The target is the ribosomal silencing factor RsfS from Chloroflexota.

Target sequence: MEESLNANELAHTIVDLIVGKKAANVVLLDMREVTLLADYYVLCDGASKRQIDAVADELLEKLKKAGSQRAIVEGNAESGWMLVDFGSVIVHIFSPEKRAYYQLEELWKDAPIVVKIM

Starting binder sequence: MTEAEIANEIVDGVILPELLAQLSALFKEFVANAKANGGKAPRAAVESIYDRLLRVRDGFEAVEGYADPNHVLLRFLKRFINAFEDLLREKLAQ

Backbone model:
Amino acid sequence: MEESLNANELAHTIVDLIVGKKAANVVLLDMREVTLLADYYVLCDGASKRQIDAVADELLEKLKKAGSQRAIVEGNAESGWMLVDFGSVIVHIFSPEKRAYYQLEELWKDAPIVVKIM
Amino acid sequence: MTEAEIANEIVDGVILPELLAQLSALFKEFVANAKANGGKAPRAAVESIYDRLLRVRDGFEAVEGYADPNHVLLRFLKRFINAFEDLLREKLAQ
Repeated sequence: MEESLNANELAHTIVDLIVGKKAANVVLLDMREVTLLADYYVLCDGASKRQIDAVADELLEKLKKAGSQRAIVEGNAESGWMLVDFGSVIVHIFSPEKRAYYQLEELWKDAPIVVKIM
Repeated sequence: MTEAEIANEIVDGVILPELLAQLSALFKEFVANAKANGGKAPRAAVESIYDRLLRVRDGFEAVEGYADPNHVLLRFLKRFINAFEDLLREKLAQ
């Protein structure tokens, strides 16, 4: 890719890749008035440890040339929460149990929802 | 379950999410003040938010050693606190 994606383009590309890996409950949030850490958050569920890993791997593989900096990965599939930070967009990949436990969407309920896919 | 594992669960599952909620509320307040005042939050509002941010930072530092060092919220909070503190210090230096 000759040019890096802007934050909005990157966020929507990430949503498409996540949907392509059949992750559930995909939400794209506009976080620009809620946090300093990114412009957008993407949240999704992986039904299994393997699916959580597969979503993260797909993002890292398909987007390794999309930004000006390397993605930062935190957490892991075994814990039920993995975070992939692309700079302007942060992706949260949860097990359904950890998503229900932390309820981060409720914390960020004032953030505009740009995309919501069940 | 050991005492250390119980402490990890309480810090990681309860305390860190609450600190994140407090940080998010303070940042939302900062943005609202800036929007209401032509893009510049009033100095008194910035000072008030800064003082409260420091209390959140102190609370985070008090529990940081009891968190799982690989927990997502630990690093996330540290980055948020540091970035927000730097932003507010910059605004107060103007």

All structures and binding effects described here are computational predictions and would have to be confirmed by experiment.

## Round 1: L20V

L20V shortened Leu20, a residue in helix 1 of the binder that rested against target Leu107. The variant scored below the starting design, which remained the parent. It could not be placed reliably on the target, so its contacts are unknown. The shorter, β-branched valine may have failed to reach the hydrophobic surface that leucine covered.

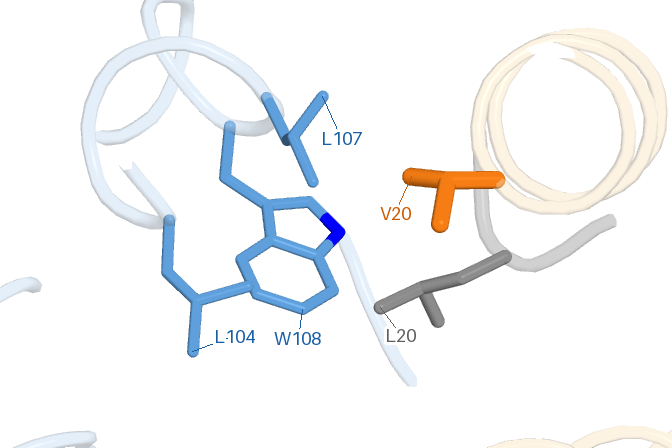
L20V beside target Leu104, Leu107 and Trp108, with the old side chain in gray, the new one in orange and target residues in blue. Throughout, dashed lines are the polar contacts of just the one model drawn; a bond that most other predictions lack is treated as absent in the text.

## Round 2: A21V+F27Y+A83L

In binder helix 1, Ala21 grazed target Leu107, and Phe27 lay along the target loop from Glu33 to Leu36. Ala83, in binder helix 3, touched target Leu36. The predicted effect of replacing all three was neutral, and the parent was kept. Val21 and Leu83 retained the same partners, while Tyr27 lost only target Glu33, suggesting that the added bulk changed little.

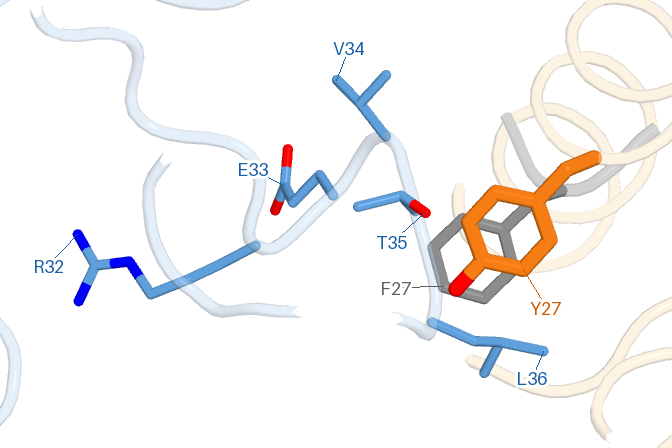
F27Y beside target residues Arg32 to Leu36.

## Round 3: S24L+V72Y+R79V

Binder Ser24, in helix 1, lightly touched target Val34 and Trp108. In helix 3, Val72 sat against target Trp81 and Leu83, and Arg79 formed salt bridges with target Glu74 and Asp85. The combination was predicted to impair binding severely and was dropped. No dependable binding geometry emerged. Crowding by the larger side chains and loss of the salt bridges are both plausible causes, but they cannot be separated.

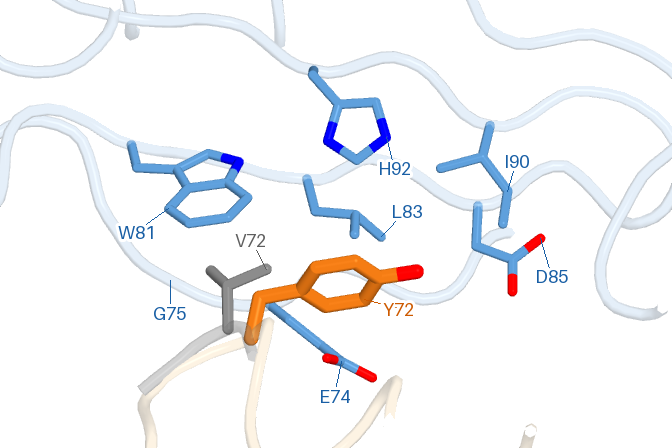
V72Y, superimposed on the parent's pose, with target Glu74, Gly75, Trp81, Leu83, Asp85, Ile90 and His92.

## Round 4: S24T+F80Q

Binder Ser24 had only marginal contact with target Val34 and Trp108, whereas Phe80 in helix 3 leaned on target Thr35 and Leu37. The double substitution scored far above the parent and replaced it. Thr24 now met target Leu107, Gln80 kept target Leu37, and the backbone of binder Gly13 gained a hydrogen bond to target Tyr101. Threonine's methyl group may have extended the hydrophobic contact, and glutamine may have fitted the loop more easily than a rigid ring. Neither was tested alone.

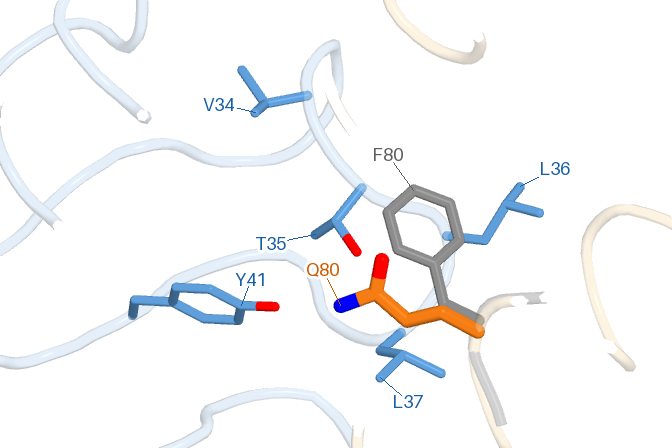
F80Q with target Val34, Thr35, Leu36, Leu37 and Tyr41.

## Round 5: N70H+V72I+L87D

Asn70, in a binder loop, brushed target Gly75. In helix 3, Val72 contacted target Trp81 and Leu83, and Leu87 contacted target Leu36. The modelled interaction got weaker, so the parent stayed. His70 had no lasting partner, Ile72 added target Glu74, and Asp87 remained against Leu36. The hydrogen bond from binder Gly13 disappeared, as did packing by binder Arg75 and Ala83. A carboxylate beside a leucine could be costly, although the extra bulk at position 72 may also have contributed.

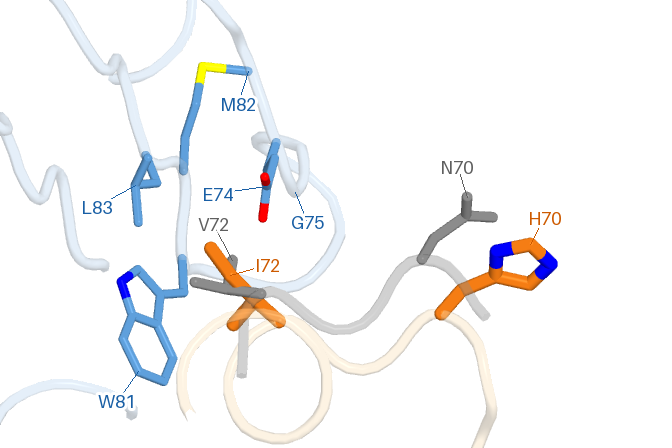
V72I and N70H with target Glu74, Gly75, Trp81, Met82 and Leu83.

## Round 6: F27Q

F27Q removed the helix 1 aromatic ring that covered target Glu33, Val34, Thr35 and Leu36. The predicted effect was strongly positive, and the variant became the parent. Gln27 touched only target Thr35, but binder Lys28 gained a backbone-to-backbone hydrogen bond with target Val34. The backbone of binder Asp12 also bonded to target Tyr102, and binder Phe30 reached target Leu36, while binder Phe76 lost target Leu37, Tyr41 and His92. Despite its extensive contacts, the ring had probably kept helix 1 from settling against the loop backbone.

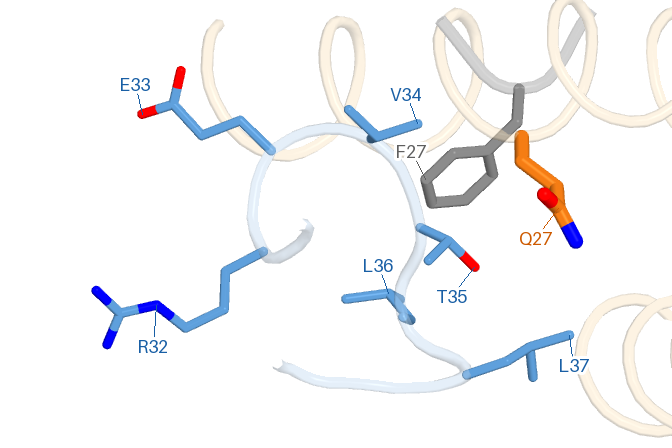
F27Q alongside target residues Arg32 to Leu37.

## Round 7: F30L

F30L altered the helix 1 phenylalanine that had just come into contact with target Leu36. The variant scored level with the parent and was not adopted. Leu30 met the same target residue, so an aliphatic side chain appeared to serve as well as an aromatic one.

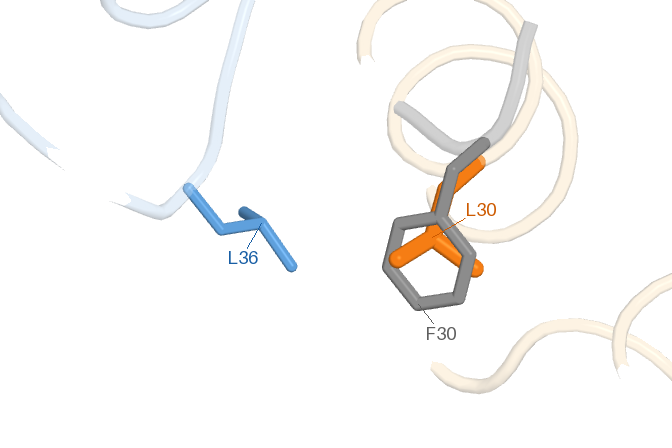
F30L next to target Leu36.

## Round 8: L20F+A21P+V72A

Binder Leu20 rested on target Leu107, which Ala21 only skimmed, and binder Val72 contacted target Glu74, Trp81 and Leu83. With all three substituted, the modelled interaction became much weaker, and the variant was discarded. Phe20 spread across target Leu104, Leu107 and Trp108, Pro21 met Leu107, and Ala72 lost Leu83. Binder Asp12 and Gly13 lost their backbone hydrogen bonds and Pro17 left target Tyr102, although binder Asp12 and Leu16 made new tyrosine contacts. A bulky ring next to a helix-distorting proline may have displaced helix 1, and alanine may have left position 72 underfilled.

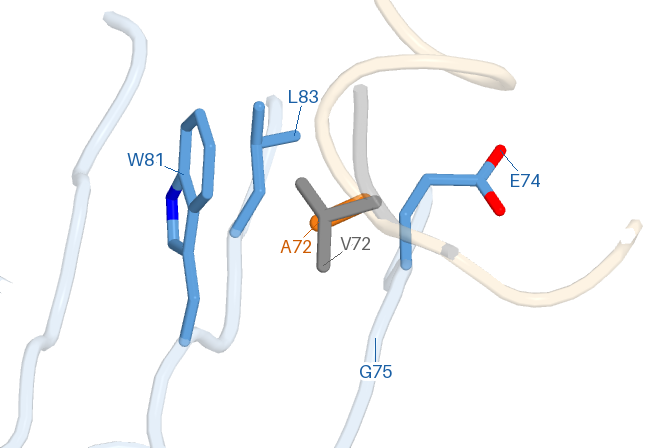
V72A with target Glu74, Gly75, Trp81 and Leu83.

## Round 9: A34Q+N70K

Ala34 in binder helix 1 had no persistent target contact, and binder Asn70 only grazed target Gly75. Predicted binding was essentially unchanged, and the parent was retained. Gln34 just reached target Leu36, while Lys70 stayed in marginal contact with Gly75. Both positions seemed too peripheral for these substitutions to matter.

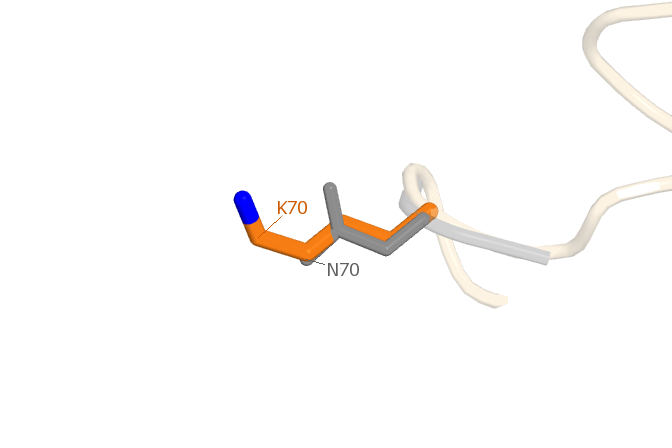
N70K, with no target residue near enough to be drawn.

## Round 10: F30L+N70K

This pairing replaced binder Phe30, which lay against target Leu36, and Asn70, at the edge of target Gly75. It scored about the same as the parent and was not carried forward. Leu30 preserved the hydrophobic contact and Lys70 had no stable partner, consistent with the earlier tolerance at both sites.

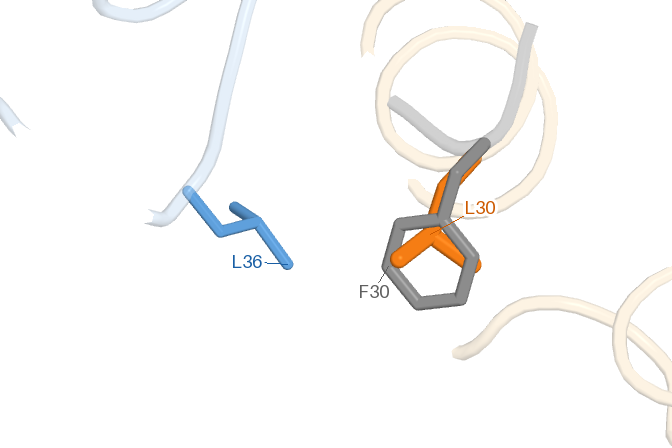
F30L in the double variant, beside target Leu36.

## Round 11: V72L+Q80I

Both substitutions fell in binder helix 3, where Val72 touched target Glu74, Trp81 and Leu83, and Gln80 touched target Leu37. The predicted effect was strongly negative, leaving the parent in place. Leu72 additionally reached target Gly75 and Met82, and Ile80 kept Leu37. Binder Gln27 and Leu73 also gained contacts, but the backbone hydrogen bonds of binder Asp12, Gly13 and Lys28 were all lost. The altered side chains may have shifted the whole binder, adding local contact at the expense of helix 1 anchoring.

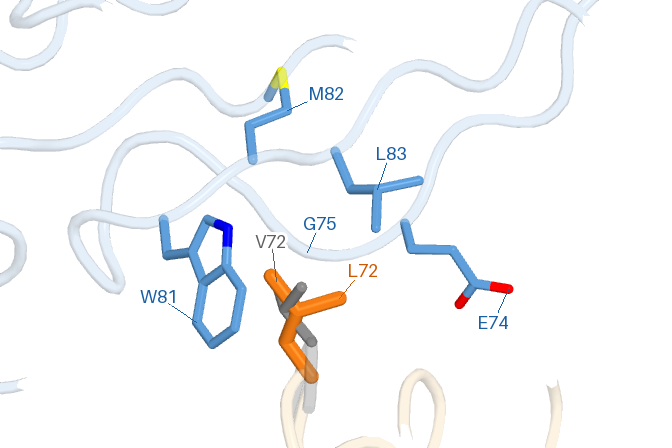
V72L among target Glu74, Gly75, Trp81, Met82 and Leu83.

## Round 12: Q22E+K28E+P42E

Binder Gln22 in helix 1 and Pro42 in a loop had no regular target partners. Lys28 contacted target Val34, bonded to its backbone and formed a salt bridge with target Asp110. The three glutamates had no appreciable predicted effect and were not kept. Glu22 and Glu42 remained unengaged. Glu28 preserved both interactions with Val34 while placing a like charge near Asp110, which suggests that the salt bridge contributed little.

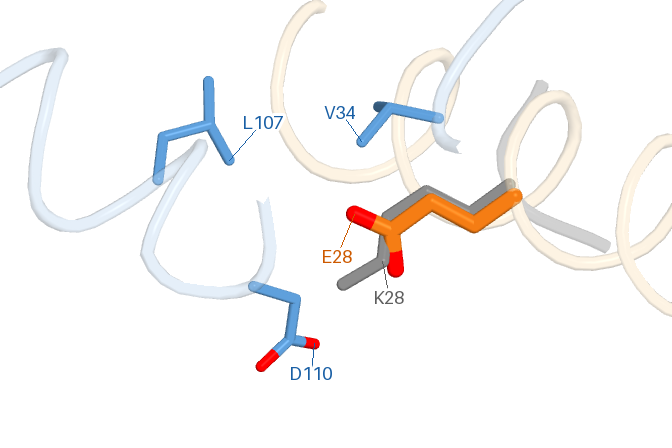
K28E with target Val34, Leu107 and Asp110.

## Round 13: N8Q+Q27D

In binder helix 1, Asn8 made no sustained contact and Gln27 lay against target Thr35. The variant scored on a par with the parent, which was retained. Gln8 stayed free, while Asp27 kept the Thr35 contact and added a hydrogen bond to it. The benefit at position 27 therefore seemed to come from removing the ring more than from glutamine itself.

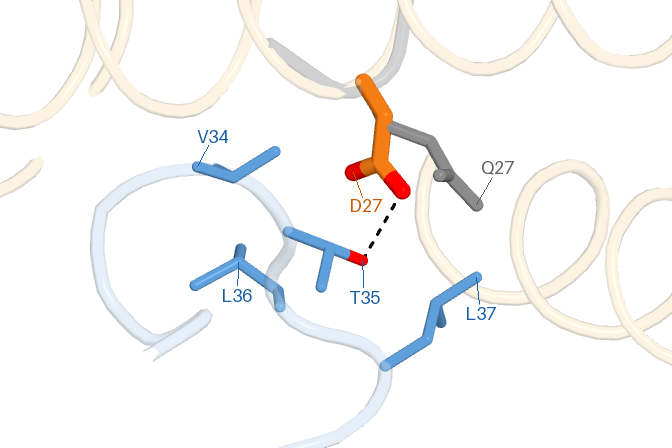
Q27D beside target Val34, Thr35, Leu36 and Leu37.

## Round 14: A34Q

A34Q lengthened a helix 1 residue that had no consistent target contact. The modelled interaction was neither stronger nor weaker, and the parent stood. Gln34 brushed target Leu36, and binder Lys35 lost its packing against target Glu33. Both changes were apparently minor, or offset each other.

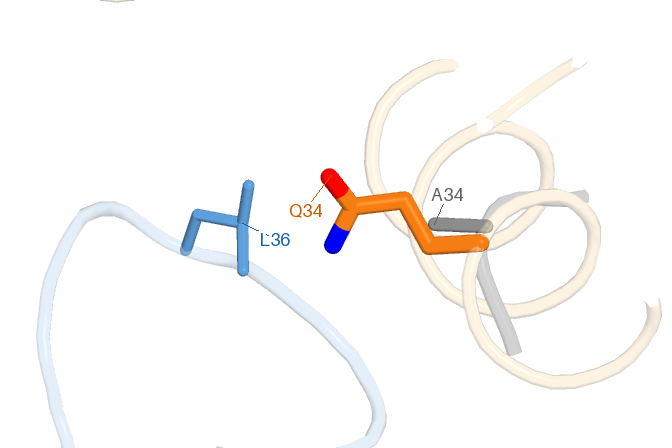
A34Q near target Leu36.

## Round 15: L20I+F30R+N70D

Binder Leu20 and Phe30 contacted target Leu107 and Leu36, respectively, and binder Asn70 skimmed target Gly75. The variant scored far below the parent and was rejected. Ile20 and Arg30 kept their partners, whereas Asp70 had none. At target Tyr102, binder Asp12 exchanged its backbone hydrogen bond for side-chain interactions, and binder Pro17 lost contact. β-branching at position 20 may have been unfavorable, as with valine, but the new charges could also have been responsible.

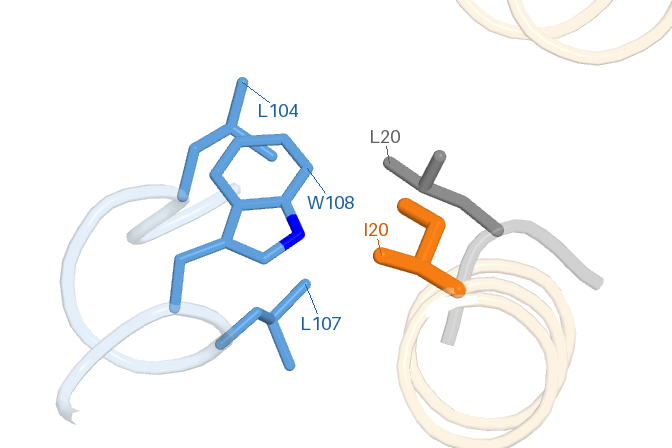
L20I with target Leu104, Leu107 and Trp108.

## Round 16: V14Y+K28I

In binder helix 1, Val14 lightly touched target Tyr101, and Lys28 engaged target Val34 and Asp110. The predicted effect was negligible, so neither substitution was retained. Tyr14 remained marginal. Ile28 lost Asp110 but kept the contact and backbone hydrogen bond with Val34, again suggesting that the main chain mattered more here than the charge.

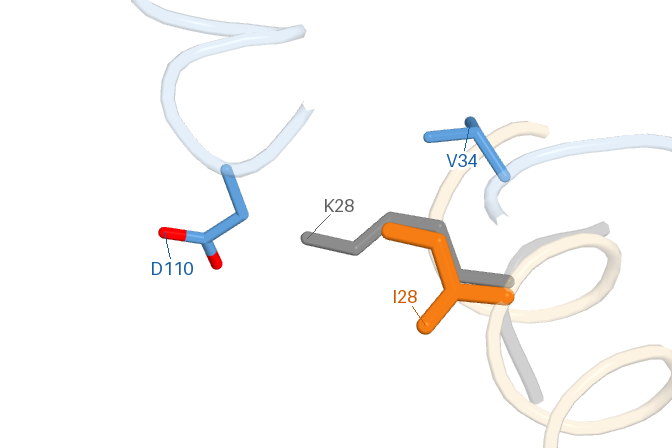
K28I with target Val34 and Asp110.

## Round 17: D12V+F30L+A34Q

All three sites lay in binder helix 1. Asp12 bonded through its backbone to target Tyr102, Phe30 touched target Leu36, and Ala34 had no lasting partner. The combination was predicted to improve binding and became the parent. Val12 kept the hydrogen bond, Leu30 kept Leu36, and Gln34 grazed it. Binder Leu73 gained target Tyr102, while binder Gly13 lost its bond to target Tyr101, and binder Lys35 and Phe76 lost some packing.

Because F30L and A34Q were each neutral alone, D12V is the likeliest contributor, though a joint effect is possible. The contacts do not clearly explain the gain, but removing a charge near the target tyrosines may have helped.

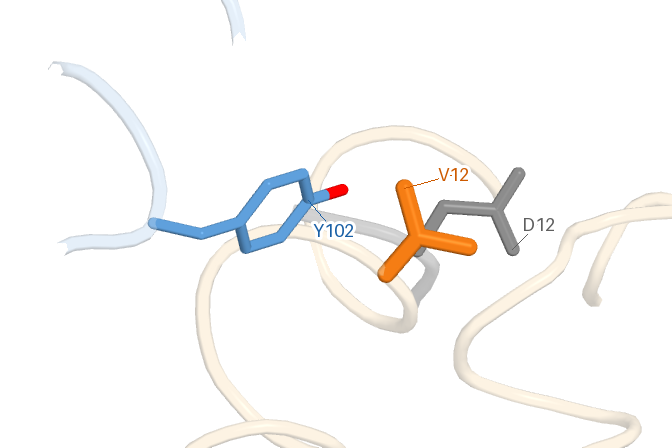
D12V beside target Tyr102.

## Round 18: L20K

L20K introduced a charge where binder Leu20 met target Leu107. The substitution was predicted to impair binding, and the parent was kept. Lys20 still reached Leu107, and binder Phe76 regained target Ile90. However, binder Val12 lost its hydrogen bond to target Tyr102, and binder Thr24 and His71 lost target Leu107 and Trp81, respectively. Lysine's charged tip probably suited this hydrophobic patch poorly.

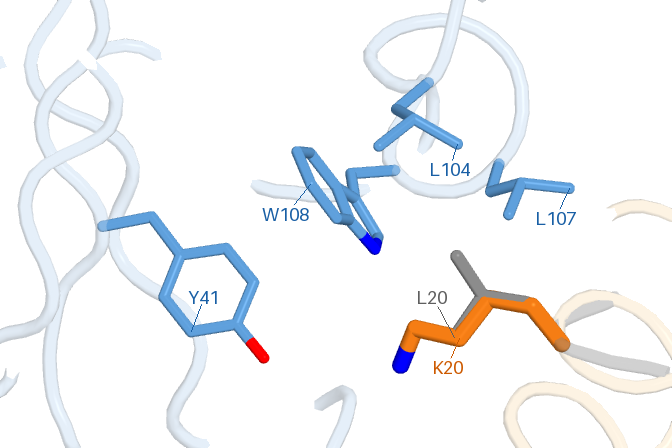
L20K with target Tyr41, Leu104, Leu107 and Trp108.

## Final design

The best design came from round 17 and scored far above the start, with a confidently predicted interface. It carried D12V+S24T+F27Q+F30L+A34Q+F80Q.

Final binder sequence: MTEAEIANEIVVGVILPELLAQLTALQKELVANQKANGGKAPRAAVESIYDRLLRVRDGFEAVEGYADPNHVLLRFLKRQINAFEDLLREKLAQ

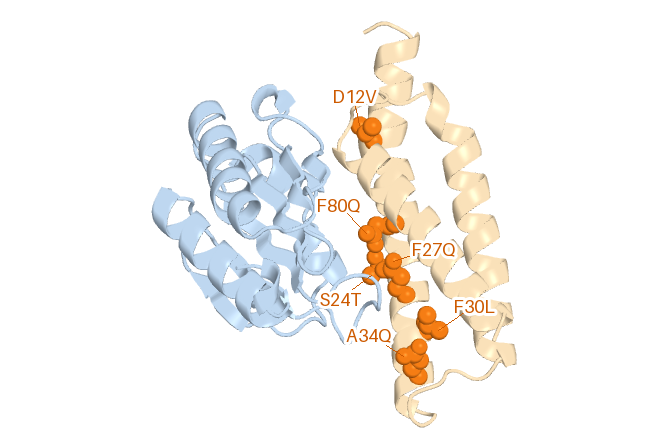
The final complex, with the target in pale blue, the binder in pale orange and side chains that differ from the start as orange spheres.

The predictions favor a binder whose helix 1 spans the target's helical patch at Tyr102 and Leu107 and its loop from Glu33 to Leu37. Binder position 20 preferred leucine: valine and lysine each scored lower alone, and isoleucine and phenylalanine appeared only in much poorer combinations. Position 27 favored a polar, nonaromatic side chain, either glutamine or aspartate. Backbone hydrogen bonds from binder positions 12 and 28 to target Tyr102 and Val34 accompanied the best designs. Binder Val12, Thr24 and Gln80 are also favored, although each arrived with other substitutions.

In helix 3 and the preceding loop, binder His71, Val72, Leu73 and Phe76 covered the surface around target Trp81 and Leu83. Binder Arg75 and Arg79 paired with the acidic patch at target Glu74 and Asp85, and binder Leu87 joined Leu30 and Val31 around target Leu36. Valine is the safest choice at position 72, since every variant that replaced it scored lower, though none changed it alone. The side chains tried at binder positions 28 and 34 appeared to matter little.

The predictions argue against an aromatic ring at binder position 27 and against changes of shape or charge at position 20. More tentatively, they disfavor proline at position 21, removal of Arg79, and charged side chains facing target Leu36. Added contacts did not improve predicted binding when the backbone hydrogen bonds of helix 1 were all lost along the way.